Scientist: How does a binder hold a site where greasy side chains lie among lysines and exposed loop backbone? The target is a polyhydroxyalkanoic acid system protein from a Halobacteriovoraceae bacterium, and the binder is a nanobody.

Target sequence: MDKTIQYDKTANKDEAYEAVKKAITPETIAKFKVSADLDYRDGDKKILAKGKGFELKIDFMEDQLGIDLSLSFMLKPFKPKIIEGLEKQLVRIV

Starting nanobody: QVQLVESGGGLVQAGGSLRLSCAASGSPVSELIMGWYRQAPGKQRELVAAIGGDVPPKYADSVKGRFTLSRDNAKNTVYLQMNSLKPEDTAVYYCNVIFSSEYWGQGTQVTVSS

Predicted structure:
Amino acid sequence: MDKTIQYDKTANKDEAYEAVKKAITPETIAKFKVSADLDYRDGDKKILAKGKGFELKIDFMEDQLGIDLSLSFMLKPFKPKIIEGLEKQLVRIV
Amino acid sequence: QVQLVESGGGLVQAGGSLRLSCAASGSPVSELIMGWYRQAPGKQRELVAAIGGDVPPKYADSVKGRFTLSRDNAKNTVYLQMNSLKPEDTAVYYCNVIFSSEYWGQGTQVTVSS
Repeated sequence: MDKTIQYDKTANKDEAYEAVKKAITPETIAKFKVSADLDYRDGDKKILAKGKGFELKIDFMEDQLGIDLSLSFMLKPFKPKIIEGLEKQLVRIV
Repeated sequence: QVQLVESGGGLVQAGGSLRLSCAASGSPVSELIMGWYRQAPGKQRELVAAIGGDVPPKYADSVKGRFTLSRDNAKNTVYLQMNSLKPEDTAVYYCNVIFSSEYWGQGTQVTVSS
């Protein structure tokens, strides 16, 4: 678990999951110029994004979400900057 | 909205040097994780060098010790200094923002003759 974010604007994991799912769409991914395959696992309340050189997992728990970011060897040193950017976006949603 | 323009490629003899430039607009390079990629004929595009944040630049093993990546924030430009060039370095070189699929330009051709 690389980072956890407590819910603030959402009341529970179902609400947080739907809010993030609506925010992370093929349209928004294209706007940010990121190439990723999205996998929404509604039953598990998980979102997976896989692209060249990275894999992102977002797990929705009862009162918080967790972020796991896997990066290729050359990109691993940039993980703190990428996590910071993800956190900034997610705290505005959940 | 980010625009990237590569330059500095050319024909050079093995053992020679070239400096590639990636001029950026639309966003400060200091706020980005930038990468130089190359694509040889018939091969997949590969990341050869990356720079961003407070960490030292990172290099693929095939170019480590020969290539040096730097930023000039005042000129909003990223440079790739390529020394001790080999014929295997022949490729089209591209700069891009890491994880981006959309800012690929025409690139700049580097040809290293034996």

Colleague: It has to cover the nonpolar surface while leaving polar groups with partners or water. Every structure and outcome here is computed, with each effect judged from a predicted interface rather than measured. Numbering is sequential along each chain, with no antibody scheme.

The target offers a helical patch, including Met74, Leu75, Pro77, Phe78, Lys81 and Ile82, strand residues Phe54 and Leu71, and a loop carrying Lys33, Val34 and Ser35. The binder's Ile33 in CDR1, Ala50, Val55 and Lys58 in CDR2, framework Leu47 and CDR3 Ile98 meet the helical patch. The rest of its CDR3 contacts reach toward the strands and loop.

Scientist: Is binding preserved, improved or reduced following G52I in CDR2?

Colleague: Preserved, by prediction. The binder's Gly52 only grazes target Phe78, whereas isoleucine rests against Phe78 and Lys81. But binder Ile33 loses its hold on those residues and Ile82, so one nonpolar contact may simply replace another. The starting design remains the running best.

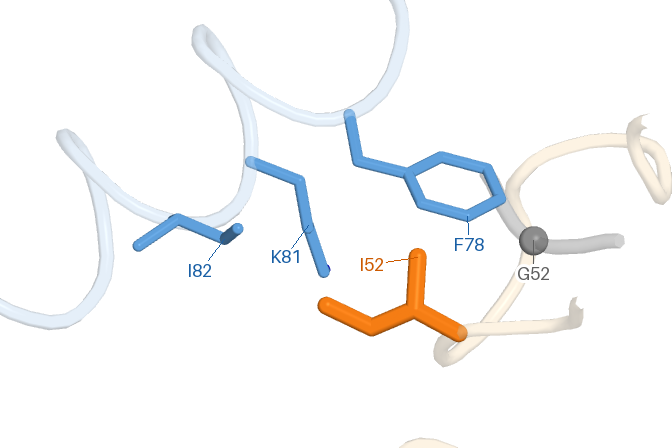
G52I beside target Phe78, Lys81 and Ile82, with the old side chain gray, the new one orange and target residues blue. The close-ups each come from a single predicted structure, whose polar contacts are dashed; the text follows the consensus of the predictions, so the two can differ.

Scientist: Does binding survive V55D, also in CDR2, intact?

Colleague: No, it's predicted to weaken. The binder's Val55 lies against target Pro77 and Phe78, and with aspartate there is no reliable placement of the complex. Plausibly, a carboxylate gives up water there and gets nothing back from the nonpolar rings. Valine stays.

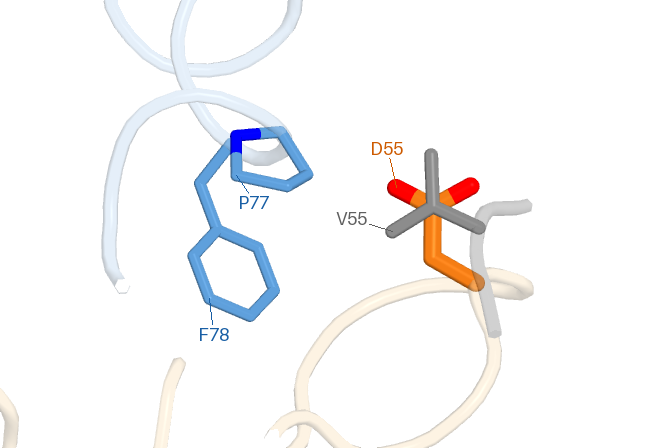
V55D with target Pro77 and Phe78.

Scientist: How does K58Q, further along CDR2, change affinity?

Colleague: It probably raises it, according to the model. The binder's Lys58 touches only target Met74, while glutamine also reaches Pro77 and Phe78. A shorter, uncharged side chain may settle more easily against this greasy surface. This becomes the running best.

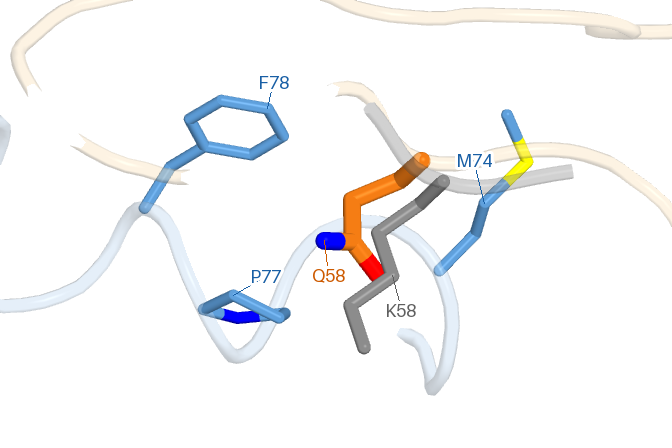
K58Q with target Met74, Pro77 and Phe78.

Scientist: Which direction does binding move with I33P+S101G, in CDR1 and CDR3?

Colleague: Downward, in the prediction. The binder's Ile33 covers target Phe78, Lys81 and Ile82, and proline keeps no lasting contact. Glycine at 101 gives up serine's hydrogen bonds to target Ser35. Either loss could matter, and this design can't separate them. Neither edit is kept.

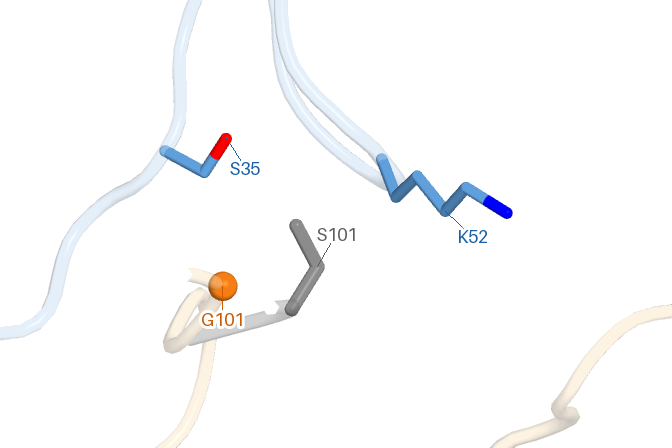
S101G with target Ser35 and Lys52.

Scientist: What's the verdict on F99S+S100L in CDR3?

Colleague: Unfavourable, with much weaker predicted binding. The binder's Phe99 nestles among target Phe54, Leu71, Leu75 and Ile82, and its backbone hydrogen-bonds to that of Ser35. Serine loses all this, and binder Ser101 also lets go of Ser35. Leu100 finds target Val34, Ala36, Gly51 and Phe54, but drops serine's bond to the Lys33 backbone. I suspect the missing ring matters most, though the edits come together. Both are discarded.

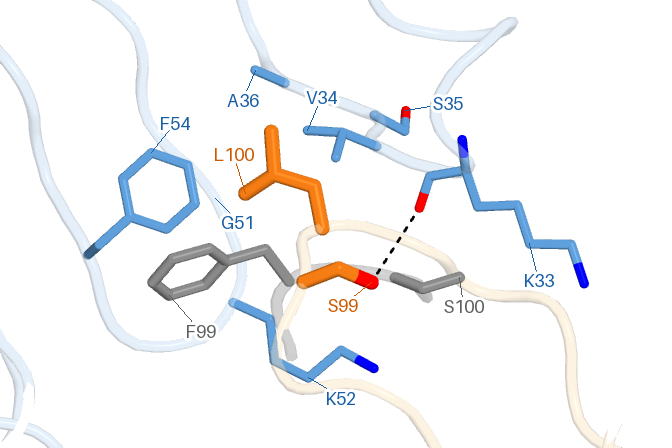
F99S+S100L with target Lys33, Val34, Ser35, Ala36, Gly51, Lys52 and Phe54.

Scientist: What's L32Y+Q58E, in CDR1 and CDR2, likely to do to binding?

Colleague: Likely diminish it, the prediction says. Binder position 32 has no persistent target contact as leucine or tyrosine. Glu58 keeps glutamine's contacts with target Pro77 and Phe78 but loses Met74. Charge may again sit poorly beside that patch, although an indirect effect of Tyr32 is possible. The running best stands.

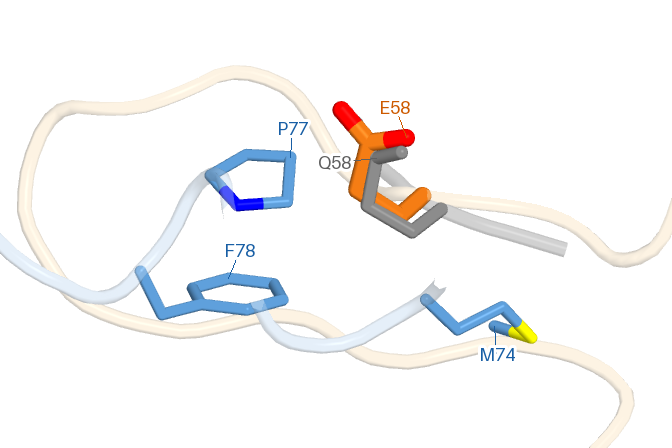
Q58E with target Met74, Pro77 and Phe78.

Scientist: Is binding preserved, improved or reduced following S100Y in CDR3?

Colleague: Preserved, as modelled. The binder's Ser100 hydrogen-bonds to the backbone of target Lys33, and tyrosine instead leans on Lys33 and Val34. Binder Ser101 loses a bond to target Ser35 while Glu102 gains one. It looks like an even trade, and the edit isn't adopted here.

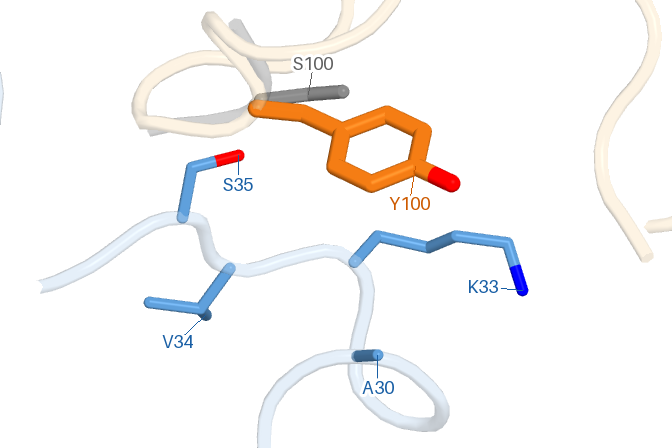
S100Y with target Ala30, Lys33, Val34 and Ser35.

Scientist: Does binding survive S101G alone?

Colleague: Yes, it's predicted to stay intact. The binder's Ser101 hydrogen-bonds to target Ser35, whereas glycine only brushes Lys33 and Ser35. Those bonds seem dispensable, perhaps because water can replace them. That points to proline as the likelier problem in I33P+S101G. With no gain, serine stays.

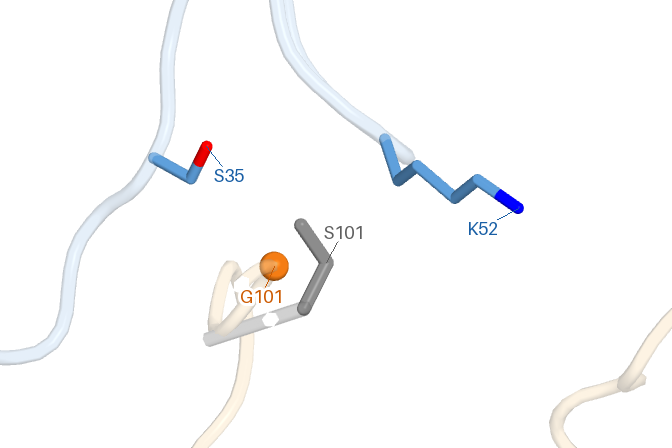
S101G with target Ser35 and Lys52.

Scientist: How does L32A in CDR1 change affinity?

Colleague: The computed result is that it probably lowers it. Neither leucine nor alanine at this binder position stays in touch with the target, so contacts don't explain it. Leucine might support the loop's shape, which would also make Q58E harder to blame for the L32Y+Q58E result. Leu32 is retained.

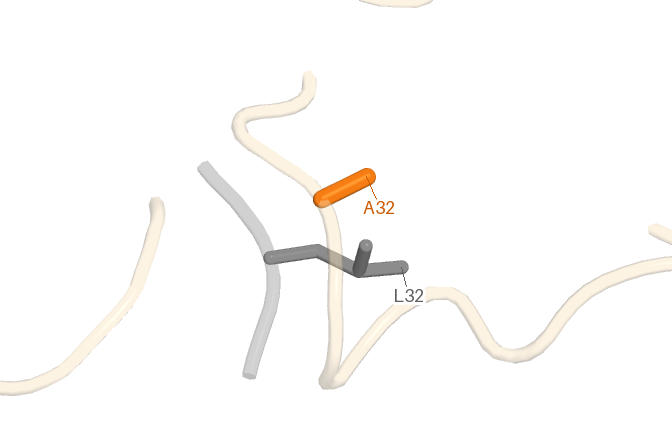
L32A, with no target residue close enough to be drawn.

Scientist: Which direction does binding move with I33V next door?

Colleague: Nowhere; the prediction stays flat. Valine keeps isoleucine's contact with target Phe78 but falls short of Lys81 and Ile82. Meanwhile, binder Tyr37 and Asn96 hydrogen-bond to target Lys52, and binder Trp104 lies against it, which may compensate. A smaller branched side chain seems tolerable, but the running best keeps isoleucine.

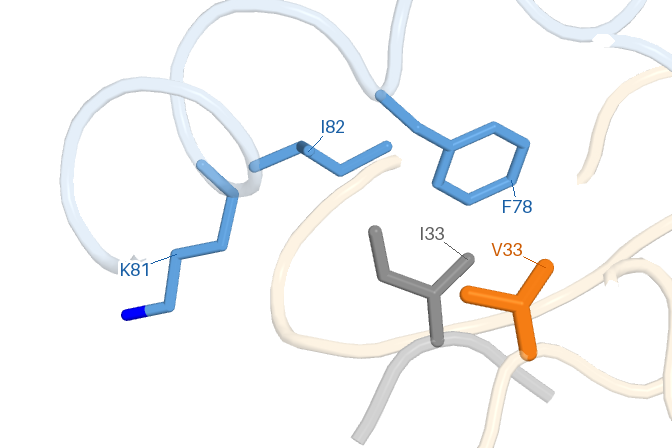
I33V with target Phe78, Lys81 and Ile82.

Scientist: What's the verdict on E31D+G53A, in CDR1 and CDR2?

Colleague: Neutral. Predicted binding is about unchanged. Neither acid at binder position 31 engages the target consistently. Alanine at 53 turns glycine's glancing touch on target Lys81 into a closer contact, and binder Phe99 picks up target Val34. These small additions bring no evident benefit, so neither edit carries forward.

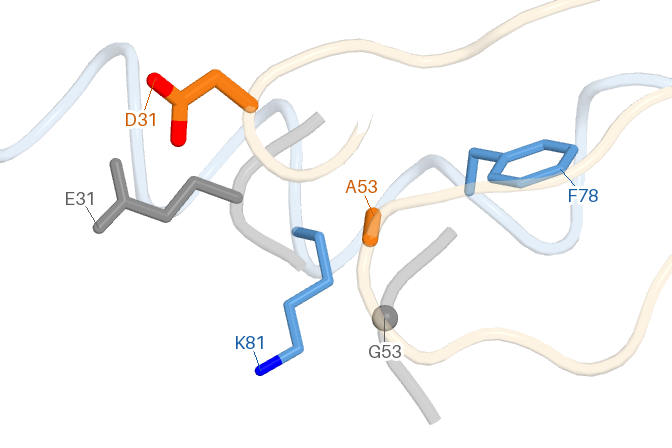
E31D+G53A with target Phe78 and Lys81.

Scientist: What's G52Y+S100Y, in CDR2 and CDR3, likely to do to binding?

Colleague: Likely enhance it, on the model's account. Where the binder's Gly52 hardly reaches target Phe78 and Lys81, tyrosine covers both and Ile82. A broad ring can lie against another ring and along a lysine's hydrocarbon stem. Tyr100 again exchanges serine's hydrogen bond for contact with target Lys33 and Val34, and binder Glu102 replaces Ser101 as the partner of target Ser35. Since S100Y alone is neutral, Tyr52 is the likelier source of the gain, though the two could cooperate. Both join Gln58 in the new running best.

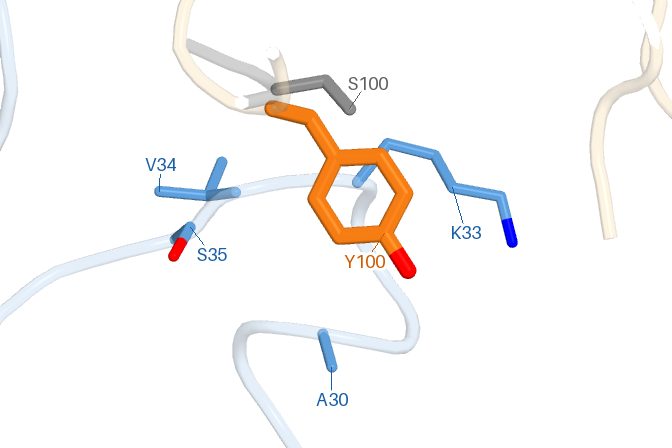
S100Y with target Ala30, Lys33, Val34 and Ser35.

Scientist: Is binding preserved, improved or reduced following S27T+G53A, in CDR1 and CDR2?

Colleague: Preserved, in the prediction. Threonine at binder position 27 loses serine's faint touch on target Lys33. Ala53 again meets target Lys81, and binder Asp54 forms a salt bridge with it, while binder Val55 shifts from Lys81 to Pro77. Salt bridges near solvent often add little, which may apply here. The running best is unchanged.

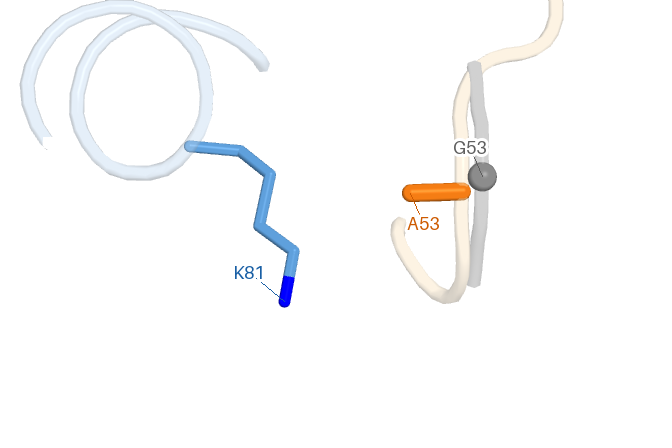
G53A with target Lys81.

Scientist: Does binding survive Y52E+Y100W intact?

Colleague: No, it's predicted to weaken sharply. The binder's Glu52 still touches target Phe78 and Lys81, even forming a salt bridge with the lysine, but loses tyrosine's contact with Ile82. Trp100 keeps target Lys33 and loses Val34. The charge pair may be a poor substitute for a ring over nonpolar surface, though tryptophan's bulk could contribute. Both tyrosines stay.

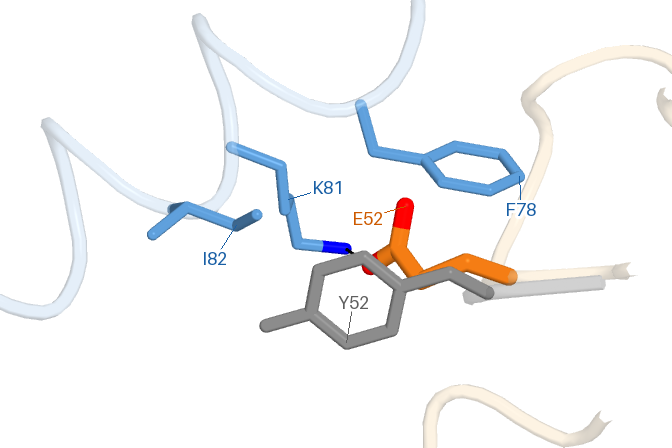
Y52E with target Phe78, Lys81 and Ile82.

Scientist: How does Y100E change affinity?

Colleague: It probably leaves the predicted affinity unchanged. Glutamate gives up tyrosine's contacts with target Lys33 and Val34 and hydrogen-bonds to Ser35. Nearby, binder Ser101 regains a bond to Ser35 as Glu102 loses one. This polar edge seems to accept alternative arrangements, even with a charge. Tyr100 remains.

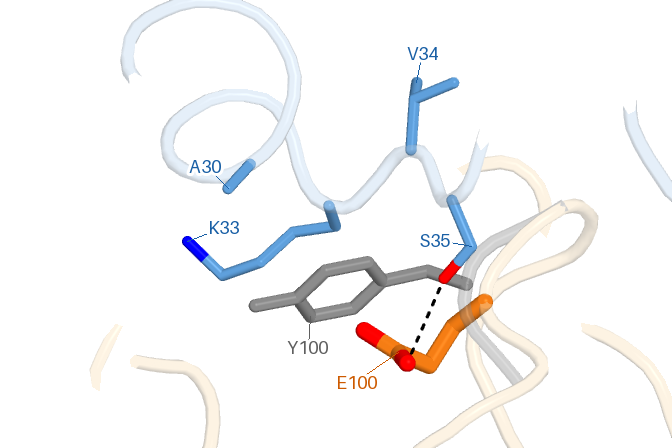
Y100E with target Ala30, Lys33, Val34 and Ser35.

Scientist: Which direction does binding move with Y52F+Y100S?

Colleague: It stays about level, as computed. The binder's Phe52 holds target Phe78 and Lys81, though not Ile82. Ser100 only skims the target loop where tyrosine rested, and binder Ser101 takes Ser35 back from Glu102. So a ring at 52 seems sufficient without one at 100. The running best stands.

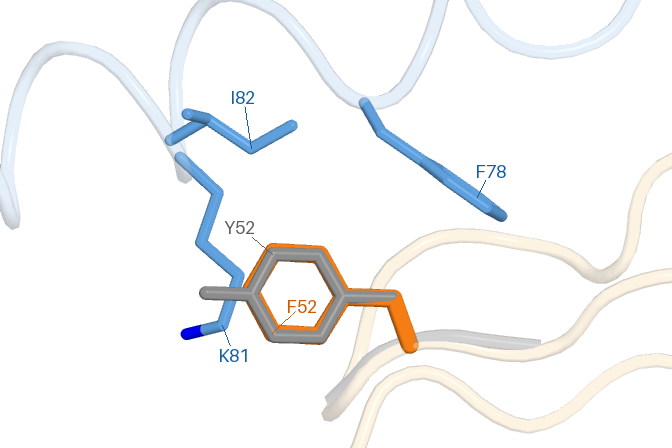
Y52F with target Phe78, Lys81 and Ile82.

Scientist: What's the verdict on S27T alone?

Colleague: Neutral, with predicted binding essentially the same. The binder's Ser27 scarcely reaches target Lys33, and threonine has no regular partner. Binder Glu102 also loses target Ser35, again suggesting that no single bond from that residue is essential. The edit isn't kept.

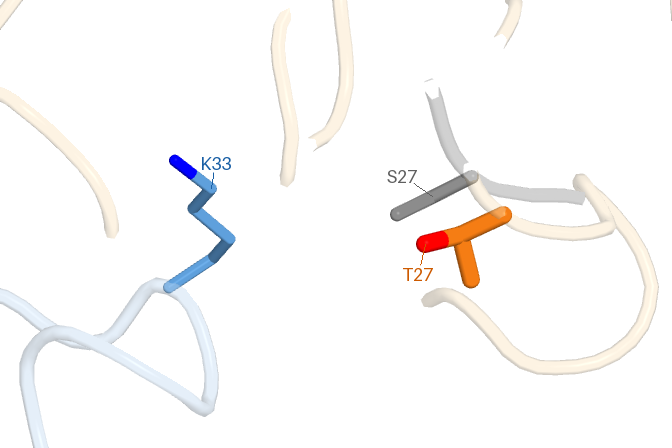
S27T with target Lys33.

Scientist: What's Y52Q+P56W in CDR2 likely to do to binding?

Colleague: Likely diminish it greatly, by prediction. The binder's Gln52 reaches target Phe78 and Lys81 but loses Ile82, and Trp56 gets little nearer to Phe78 than proline does. Losing Ile82 can't be the whole story, since Y52F+Y100S does so harmlessly. Replacing the ring with an amide, removing a proline that may shape the loop, or both could be responsible. Neither edit is adopted.

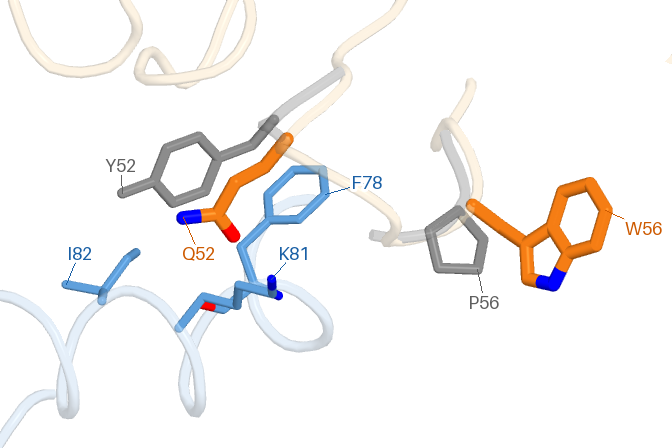
Y52Q+P56W with target Phe78, Lys81 and Ile82.

Scientist: Is binding preserved, improved or reduced following Y52F alone?

Colleague: Preserved, the model predicts. The binder's Phe52 covers target Phe78, Lys81 and Ile82 just as tyrosine does. That suggests the ring does the work and the hydroxyl adds little. Tyrosine stays.

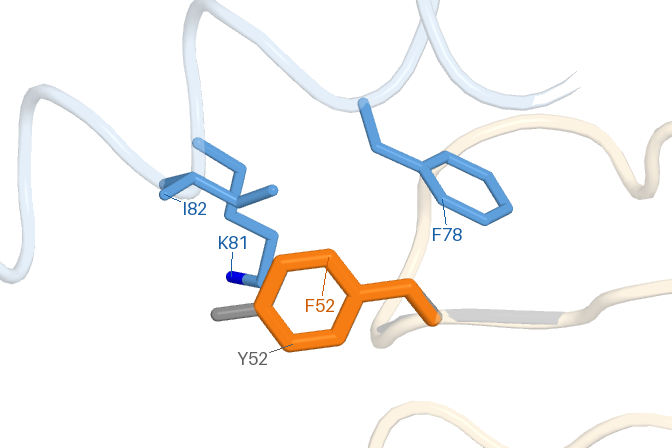
Y52F with target Phe78, Lys81 and Ile82.

Scientist: Which design comes out best overall?

Colleague: The one carrying G52Y+K58Q+S100Y. Its predicted binding is far better than the starting design's, although the modelled interface is only moderately confident.

Final nanobody: QVQLVESGGGLVQAGGSLRLSCAASGSPVSELIMGWYRQAPGKQRELVAAIYGDVPPQYADSVKGRFTLSRDNAKNTVYLQMNSLKPEDTAVYYCNVIFYSEYWGQGTQVTVSS

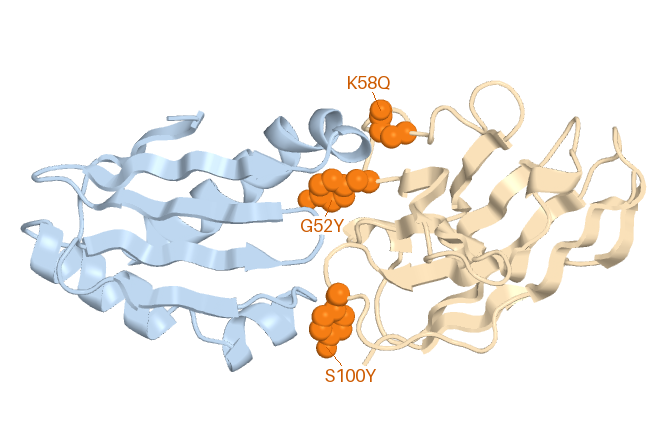
The whole final complex, with the target pale blue, the binder pale orange and side chains that differ from the start as orange spheres.

Scientist: So what does this target want from a binder?

Colleague: The predictions favour nonpolar coverage of the helical patch around target Phe78. On the binder, that means an aromatic ring at 52, isoleucine or valine at 33, valine at 55 and uncharged glutamine at 58. They also favour keeping Phe99, which meets target Phe54, Leu71 and Leu75 and pairs with the Ser35 backbone, though it is never edited alone. Binder Leu47, Ala50 and Ile98 complete the nonpolar surface but go untested.

Facing the target's Lys33 to Ser35 loop, the binder has more freedom: serine, tyrosine or glutamate can serve at 100, and glycine is tolerated at 101. The predictions argue against aspartate at 55 and against trimming Leu32 to alanine. With less certainty, because the evidence comes from paired edits, they also argue against proline at 33, serine at 99, and glutamate or glutamine in place of the ring at 52.